# Reshaping a minibinder for a peptidase inhibitor family I36 protein

Our target was a peptidase inhibitor family I36 protein from Kibdelosporangium philippinense, or possibly one domain of it: MKGYCVKLATQKRSRRIGVIATTLLLTGVAVVSPEAQAGGFGGWDSCPEGWVCAWEDAEYSGYRADFNGDFDNFKNVKVSGTACDRYGDMIRDHFNDCATSVRSRVNHDVCFYWDAGMKGERYVVKANSYATHVGAHWNDKWSSFQASC

We began with this 64-residue minibinder: QRRHLSAEDRKMLPRMRRRFRRFLAESGSSSSSSASSADKARFLRVFSAKYADYPNLERLAQLL

Predicted structure:
């Protein structure tokens, strides 16, 4: 056991309230950014205002992932087991190297990157712009997202 | 006359059929979904853009 981690569930009562001290937050928080979500299946009209939406397929079709903040690694954007499959029978449960179309509903430029960690070649999506297909070079290449570039 | 699907085609055709059904559902077509030739053409354009390295998708589309 991790020793004494939060007694989550468990503790709801007590003395541990303010106590879980400084250290508690450092252990659980850094792992996952809430700035991306699996959007499910929905086209152009389903992209929420204030978000940037990337689709598995061209023409705003297929599985959708939505972004409103920096996101370092699309392997952490989970999808259903048949979404984003590629290269024959390779099955994956994440959005990495999956996007083919995009719609931005934010008033500033955003960037998608070839590699995780906002590294590698950069694809700029202009404010409120969109792409029915990101092009053969960029098809199935996006791995991270920068919410303002 | 014989028709043969390669081992790769036997994997791709079921995937293509699943994706076609998904495509039709995403278009909001909840009525009788007899796929029109326009629907099939759009699907093929979208699907081939995704699987650009797979040869002869048009031939497989005839089996949808």
């Amino acid at each position: 056991m991790k020793g004494y981690c939060v007694k989550l569930a468990t503790q709801k009562r007590s003395r541990r309230i303010g106590v879980i001290a400084t250290t508690l937050l450092l252990t659980g928080v850094a792992v996952v950014s809430p700035e991306a979500q699996a959007g499910g299946f929905g086209g152009w009209d389903s992209c929420p205002e204030g978000w940037v939406c990337a689709w598995e397929d061209a023409e705003y079709s297929g599985y959708r992932a939505d972004f409103n903040g920096d996101f370092d690694n699309f392997k952490n954007v989970k999808v259903s087991g048949t979404a984003c499959d590629r290269y024959g029978d390779m099955i994956r449960d994440h959005f990495n190297d999956c996007a083919t179309s995009v719609r931005s509903r934010v008033n500033h430029d955003v960037c998608f990157y070839w590699d995780a960690g906002m590294k590698g070649e950069r694809y700029v999506v202009k404010a409120n712009s969109y792409a029915t297909h990101v092009g053969a070079h960029w098809n199935d290449k996006w791995s991270s997202f920068q919410a303002s570039c | 006359q014989r028709r043969h699907l390669s081992a790769e085609d036997r994997k791709m055709l079921p995937r293509m059929r699943r994706r076609f059904r998904r495509f039709l559902a995403e278009s909001g077509s909840s009525s009788s979904s007899s796929a029109s030739s326009a629907d099939k053409a759009r699907f093929l354009r979208v699907f081939s853009a995704k699987y650009a390295d797979y040869p002869n998708l048009e031939r497989l589309a005839q089996l949808l």

The site was mostly loops. Picture the target's acidic Glu56, Asp57, Glu59, Asp85 and Asp140, interspersed with the rings of Phe41 and Tyr87. Facing them were the binder's first two helices and the loop after the second.

All structures and binding effects here were predicted, not measured, and may be mistaken. Each design made one substitution in the parent sequence, meaning the best sequence up to that point.

## 1. Gln62Ser

Gln62Ser, in the binder's third helix, left the ranking about the same, and we kept the parent sequence. Neither side chain had a steady contact with the target. Elsewhere, binder Lys11 lost its salt bridge to target Asp89, at no apparent cost.

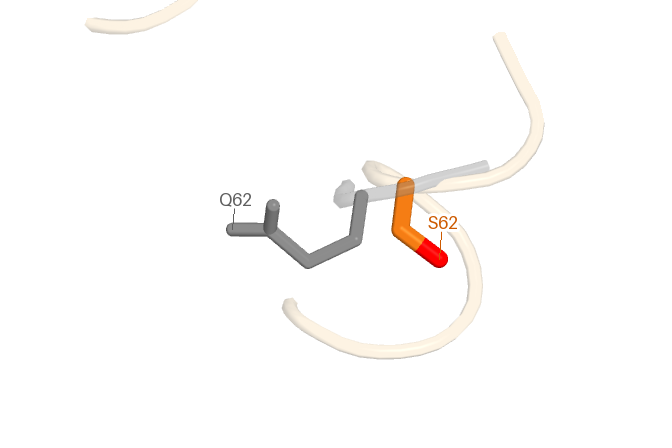
Gln62Ser, with the old side chain gray and the new one orange; target residues, blue in close-ups, were too distant to draw. These views use one predicted model apiece and draw its polar contacts as dashes; a bond that most other predictions lack is treated as absent in the text.

## 2. Ala52Phe

Ala52Phe, in the loop after the second helix, brought a predicted gain and entered the parent sequence. Alanine had no steady partner, whereas phenylalanine rested against target Ala136 and Asn139. The backbones of binder Ala49 and Lys50 also gained hydrogen bonds to target His133 and Asn139, respectively, although Lys11 lost its salt bridge. The ring probably reached surface that a methyl group could not, helping the neighboring backbone settle.

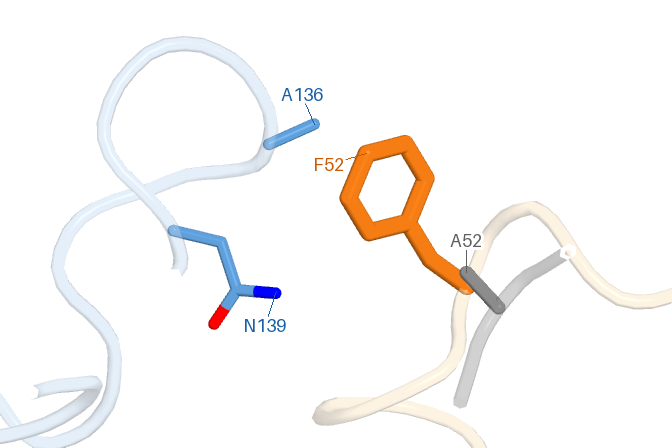
Ala52Phe beside target Ala136 and Asn139.

## 3. Arg22Phe

With Arg22Phe, in the first helix, the design ranked far lower and was dropped. Arginine had lain against target Phe41 while forming salt bridges with Glu56 and Asp57. The variant could not be placed reliably, so we can only infer that a neutral ring was a poor replacement beside those acids.

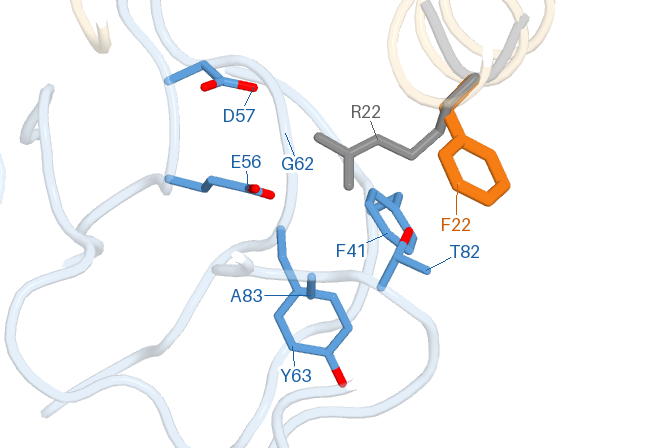
Arg22Phe laid onto the earlier design's pose, with target residues including Phe41, Glu56 and Asp57.

## 4. Asp53Met

Asp53Met, in the loop beside our new phenylalanine, produced a large predicted loss, so aspartate stayed. It had made no steady contact with the target, and the variant's placement was uncertain. The contacts did not explain this result.

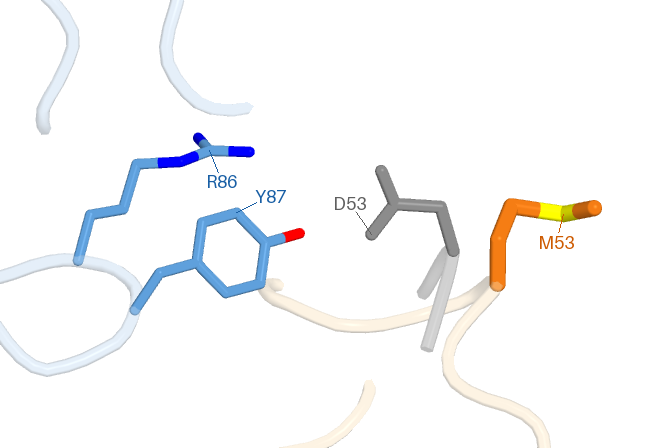
Asp53Met superimposed on the earlier design's pose, near target Arg86 and Tyr87.

## 5. Arg15His

Back in the first helix, Arg15His ranked far higher and joined Ala52Phe in the parent sequence. Arginine had formed a salt bridge with target Asp85, hydrogen-bonded to the backbone of Arg86 and leaned on Tyr87. Histidine nestled against Asp85, Arg86 and Tyr87 alike.

Its neighbors changed partners too. Binder Lys11 gained contact with target Gly88, and binder Arg22 hydrogen-bonded to target Thr82. Binder Arg19 traded its salt bridge with Asp85 for a hydrogen bond to that residue's backbone, while binder Arg18 let go of Thr82 and Asp85. Notice that salt bridges were lost: a compact ring may have fitted this loop well enough to outweigh them.

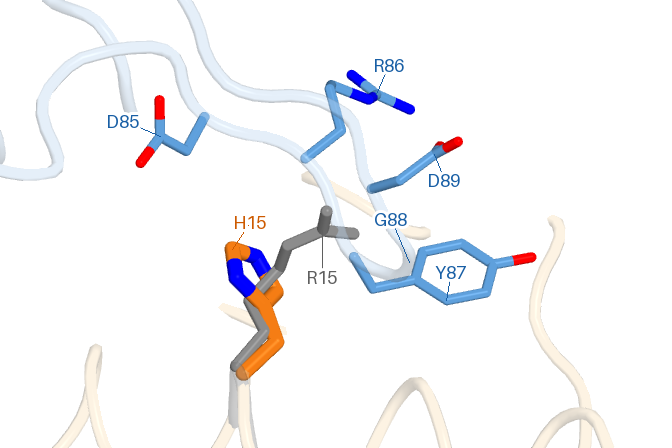
Arg15His with the target stretch from Asp85 to Asp89.

## 6. Lys11Glu

Reversing a charge in the first helix with Lys11Glu made little predicted difference, and lysine remained. It had touched target Tyr87 and Gly88, and glutamate kept the Gly88 contact. Lysine had no salt bridge left to lose by then, which may explain the tolerance.

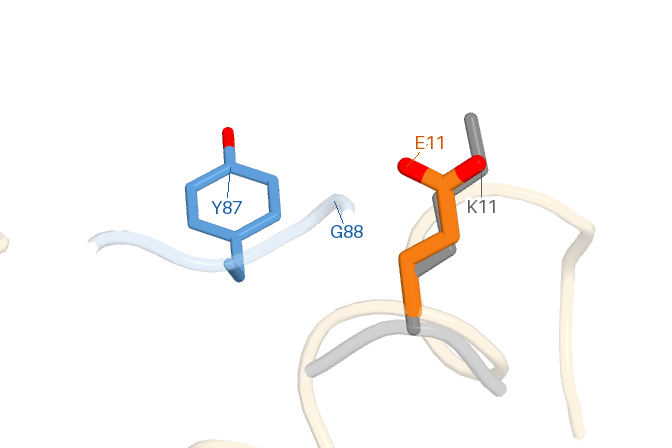
Lys11Glu next to target Tyr87 and Gly88.

## 7. Lys50Gln

Lys50Gln, at the end of the second helix, ranked far lower and was set aside. Consider what lysine had been doing on the target. It lay against Glu56 and Asp140, formed a salt bridge with Asp140, and hydrogen-bonded to Thr100 and the backbones of Glu56 and Cys98, while its own backbone bonded to Asn139. Glutamine kept only the Thr100 bond. A neutral amide apparently could not replace an ammonium group in this oxygen-rich spot.

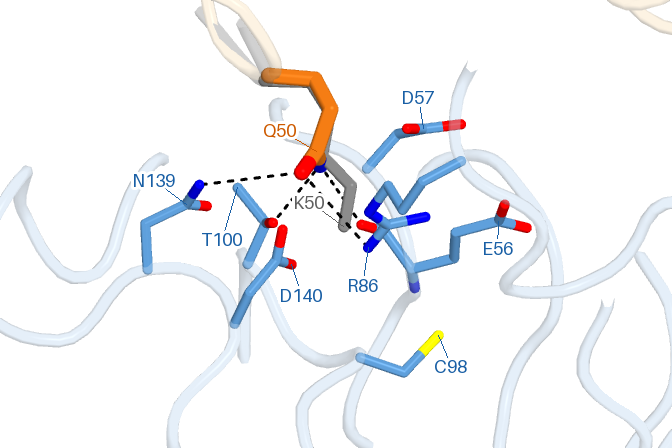
Lys50Gln among target residues including Glu56, Cys98, Thr100 and Asp140.

## 8. Lys50Arg

Lys50Arg preserved the positive charge and gave a large predicted loss, leaving the parent sequence unchanged. Arginine formed salt bridges with target Asp57 and Asp140 but lacked lysine's hydrogen bonds, and binder Phe52 lost contact with target Asn139. Charge alone seemed insufficient, perhaps because arginine's broad, flat tip could not sit where lysine's did.

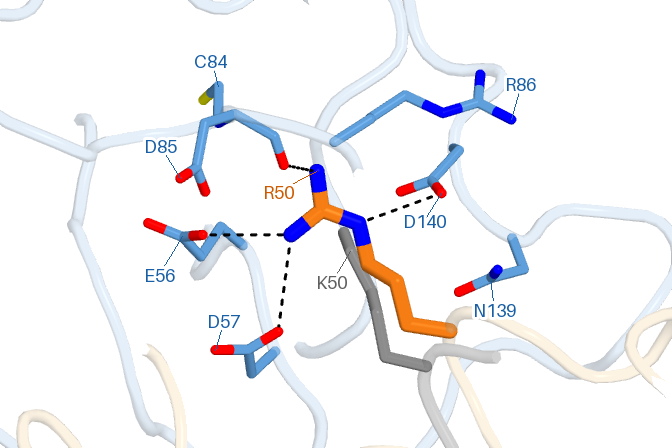
Lys50Arg with nearby target residues, including Asp57, Asn139 and Asp140.

## 9. Ala49Val

One position earlier in that helix, Ala49Val ranked about level and was not adopted. Alanine's backbone hydrogen bond to target His133 gave way to valine packing against Ala58 and His133. Binder Arg22 gained a bond to the backbone of target Thr82, while binder Arg19 lost its bond to that of Asp85. These exchanges may have roughly canceled.

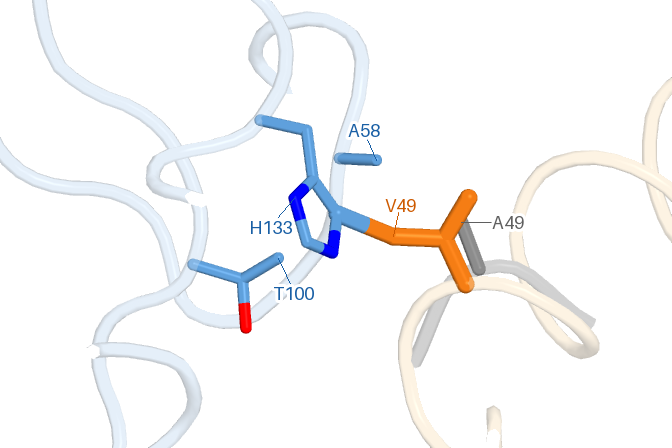
Ala49Val beside target Ala58, Thr100 and His133.

## 10. Glu8Gln

Glu8Gln, early in the first helix, was essentially neutral in the ranking, so glutamate stayed. It had only grazed target Tyr87, whereas glutamine hydrogen-bonded to it. Such a bond may add little where water can compete for the same partners.

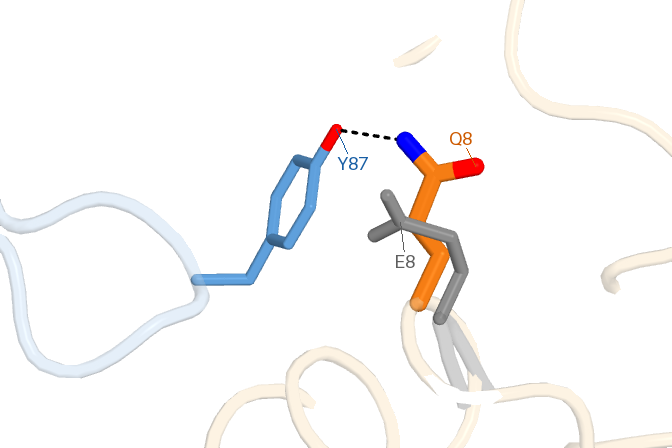
Glu8Gln and target Tyr87.

## 11. Glu8His

At the same position, Glu8His led to a large predicted loss and was discarded. No dependable binding arrangement emerged. Glutamate's slight contact with target Tyr87 did not account for this, and neither did removal of the charge, since glutamine had been tolerated.

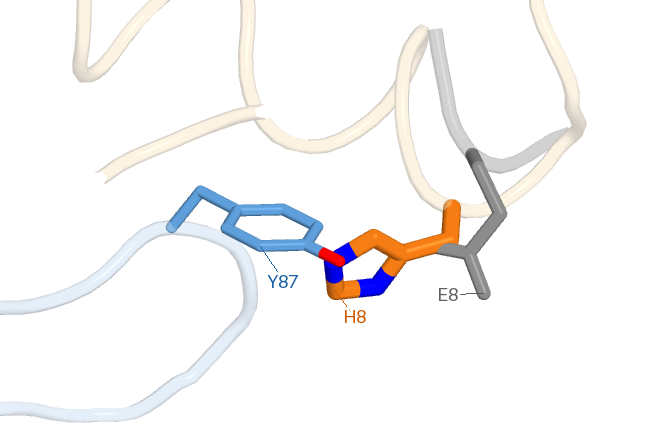
Glu8His laid onto the earlier design's pose beside target Tyr87.

## 12. Arg22Lys

Arg22Lys exchanged one positive residue for another in the first helix and ranked far lower, so we kept arginine. Lysine retained the salt bridge to target Glu56 but lost Asp57, Phe41 and Thr82. Binder Arg19 also lost its bond to the target backbone, and binder Lys50 its packing against Glu56. Together with Arg22Phe, this suggested that the position needed both arginine's charge and its flat, branching tip.

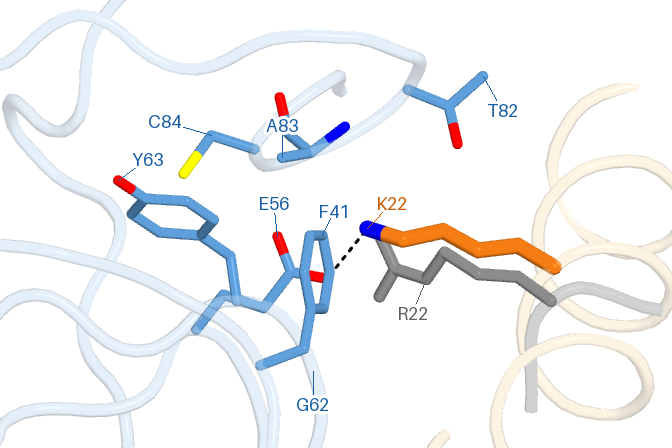
Arg22Lys with target residues including Phe41, Glu56 and Thr82.

## 13. Lys50Val

Returning to the second helix, Lys50Val gave a large predicted loss and went no further. The variant had no trustworthy placement on the target. Short, nonpolar valine presumably could neither reach nor satisfy the oxygen atoms that lysine had engaged.

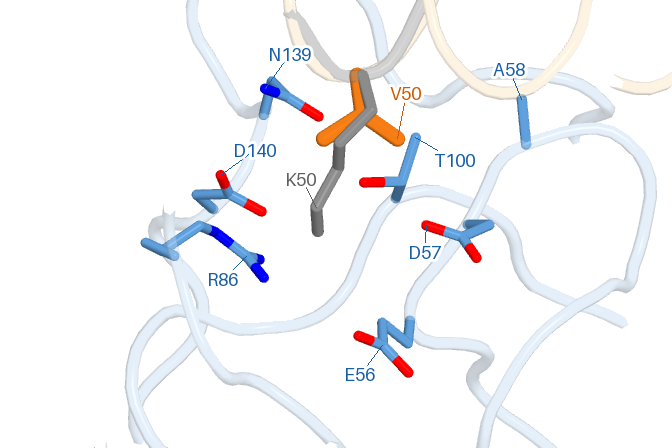
Lys50Val among target residues including Glu56, Thr100 and Asp140.

## 14. Arg19Tyr

The design carrying Arg19Tyr, in the first helix, ranked far lower than the parent sequence, which stood. Arginine had formed salt bridges with target Glu56 and Asp57 and a hydrogen bond to the Asp85 backbone. Tyrosine kept that bond, added another to the Thr82 backbone, and both touched and hydrogen-bonded to Glu56. These neutral contacts apparently could not make up for the missing charge.

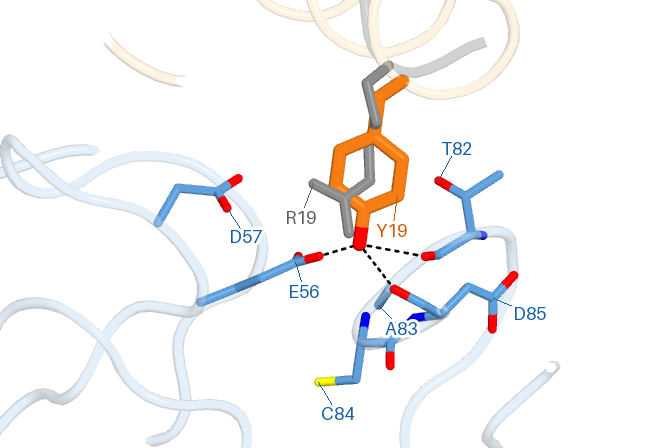
Arg19Tyr facing target Glu56, Asp57 and the stretch from Thr82 to Asp85.

## 15. Lys50His

Lys50His put a ring at the end of the second helix, with a large predicted loss, and lysine stayed. Histidine kept hydrogen bonds to target Glu56, Thr100 and Asn139, made others to Asp57, Arg86 and Asp140, and pressed against Arg86. But the Asp140 salt bridge, the Cys98 bond and the packing against Glu56 and Asp140 disappeared, as did binder Arg19's bond to the target backbone. A mostly neutral ring, however well connected, seemed no match for lysine's compact charged tip.

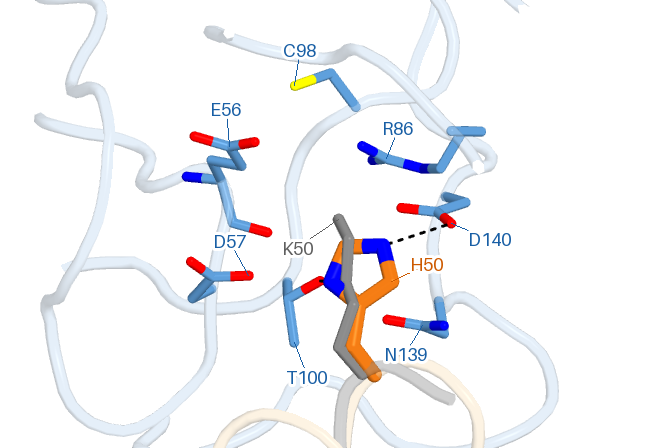
Lys50His with target residues including Asp57, Arg86, Cys98 and Asp140.

## 16. Arg42Ala

Trimming a side chain in the second helix with Arg42Ala hardly moved the ranking, and the parent sequence was retained. Arginine's salt bridge to target Glu59 vanished, alanine found no steady partner, and binder Arg19 lost its bond to the backbone of target Asp85. Binder Arg45 also paired with Glu59, which may have made Arg42 dispensable.

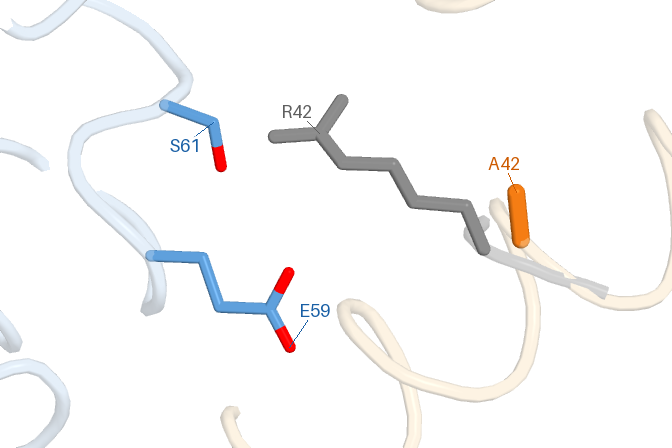
Arg42Ala near target Glu59 and Ser61.

## What the predictions favored

The best design carried Ala52Phe and Arg15His, and ranked far higher than the start: QRRHLSAEDRKMLPHMRRRFRRFLAESGSSSSSSASSADKARFLRVFSAKYFDYPNLERLAQLL

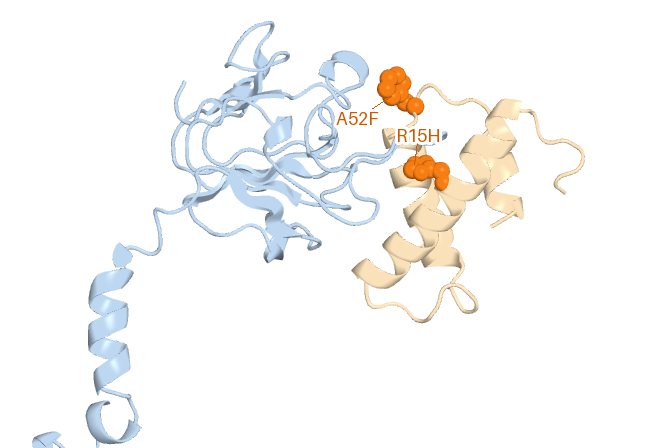
The final complex, with the target pale blue, the binder pale orange, and the substituted His15 and Phe52 side chains as orange spheres.

So what did this target want? The predictions favored positive side chains of particular shapes: arginines at binder positions 19 and 22, facing target Glu56 and Asp57, and lysine at binder position 50, reaching target Asp140 and nearby backbone oxygens despite the like charge of target Arg86. Around these, they favored rings lying against the target surface, with binder His15 on the Asp85 to Tyr87 loop and binder Phe52 on Ala136 and Asn139.

Binder positions 11, 42, 49 and 62 each tolerated the substitution tried. The predictions argued against histidine at position 8 and methionine at 53, for reasons the contacts left open. Above all, they argued against replacing Arg19, Arg22 or Lys50: at the latter two, even a swap between lysine and arginine brought a large predicted loss.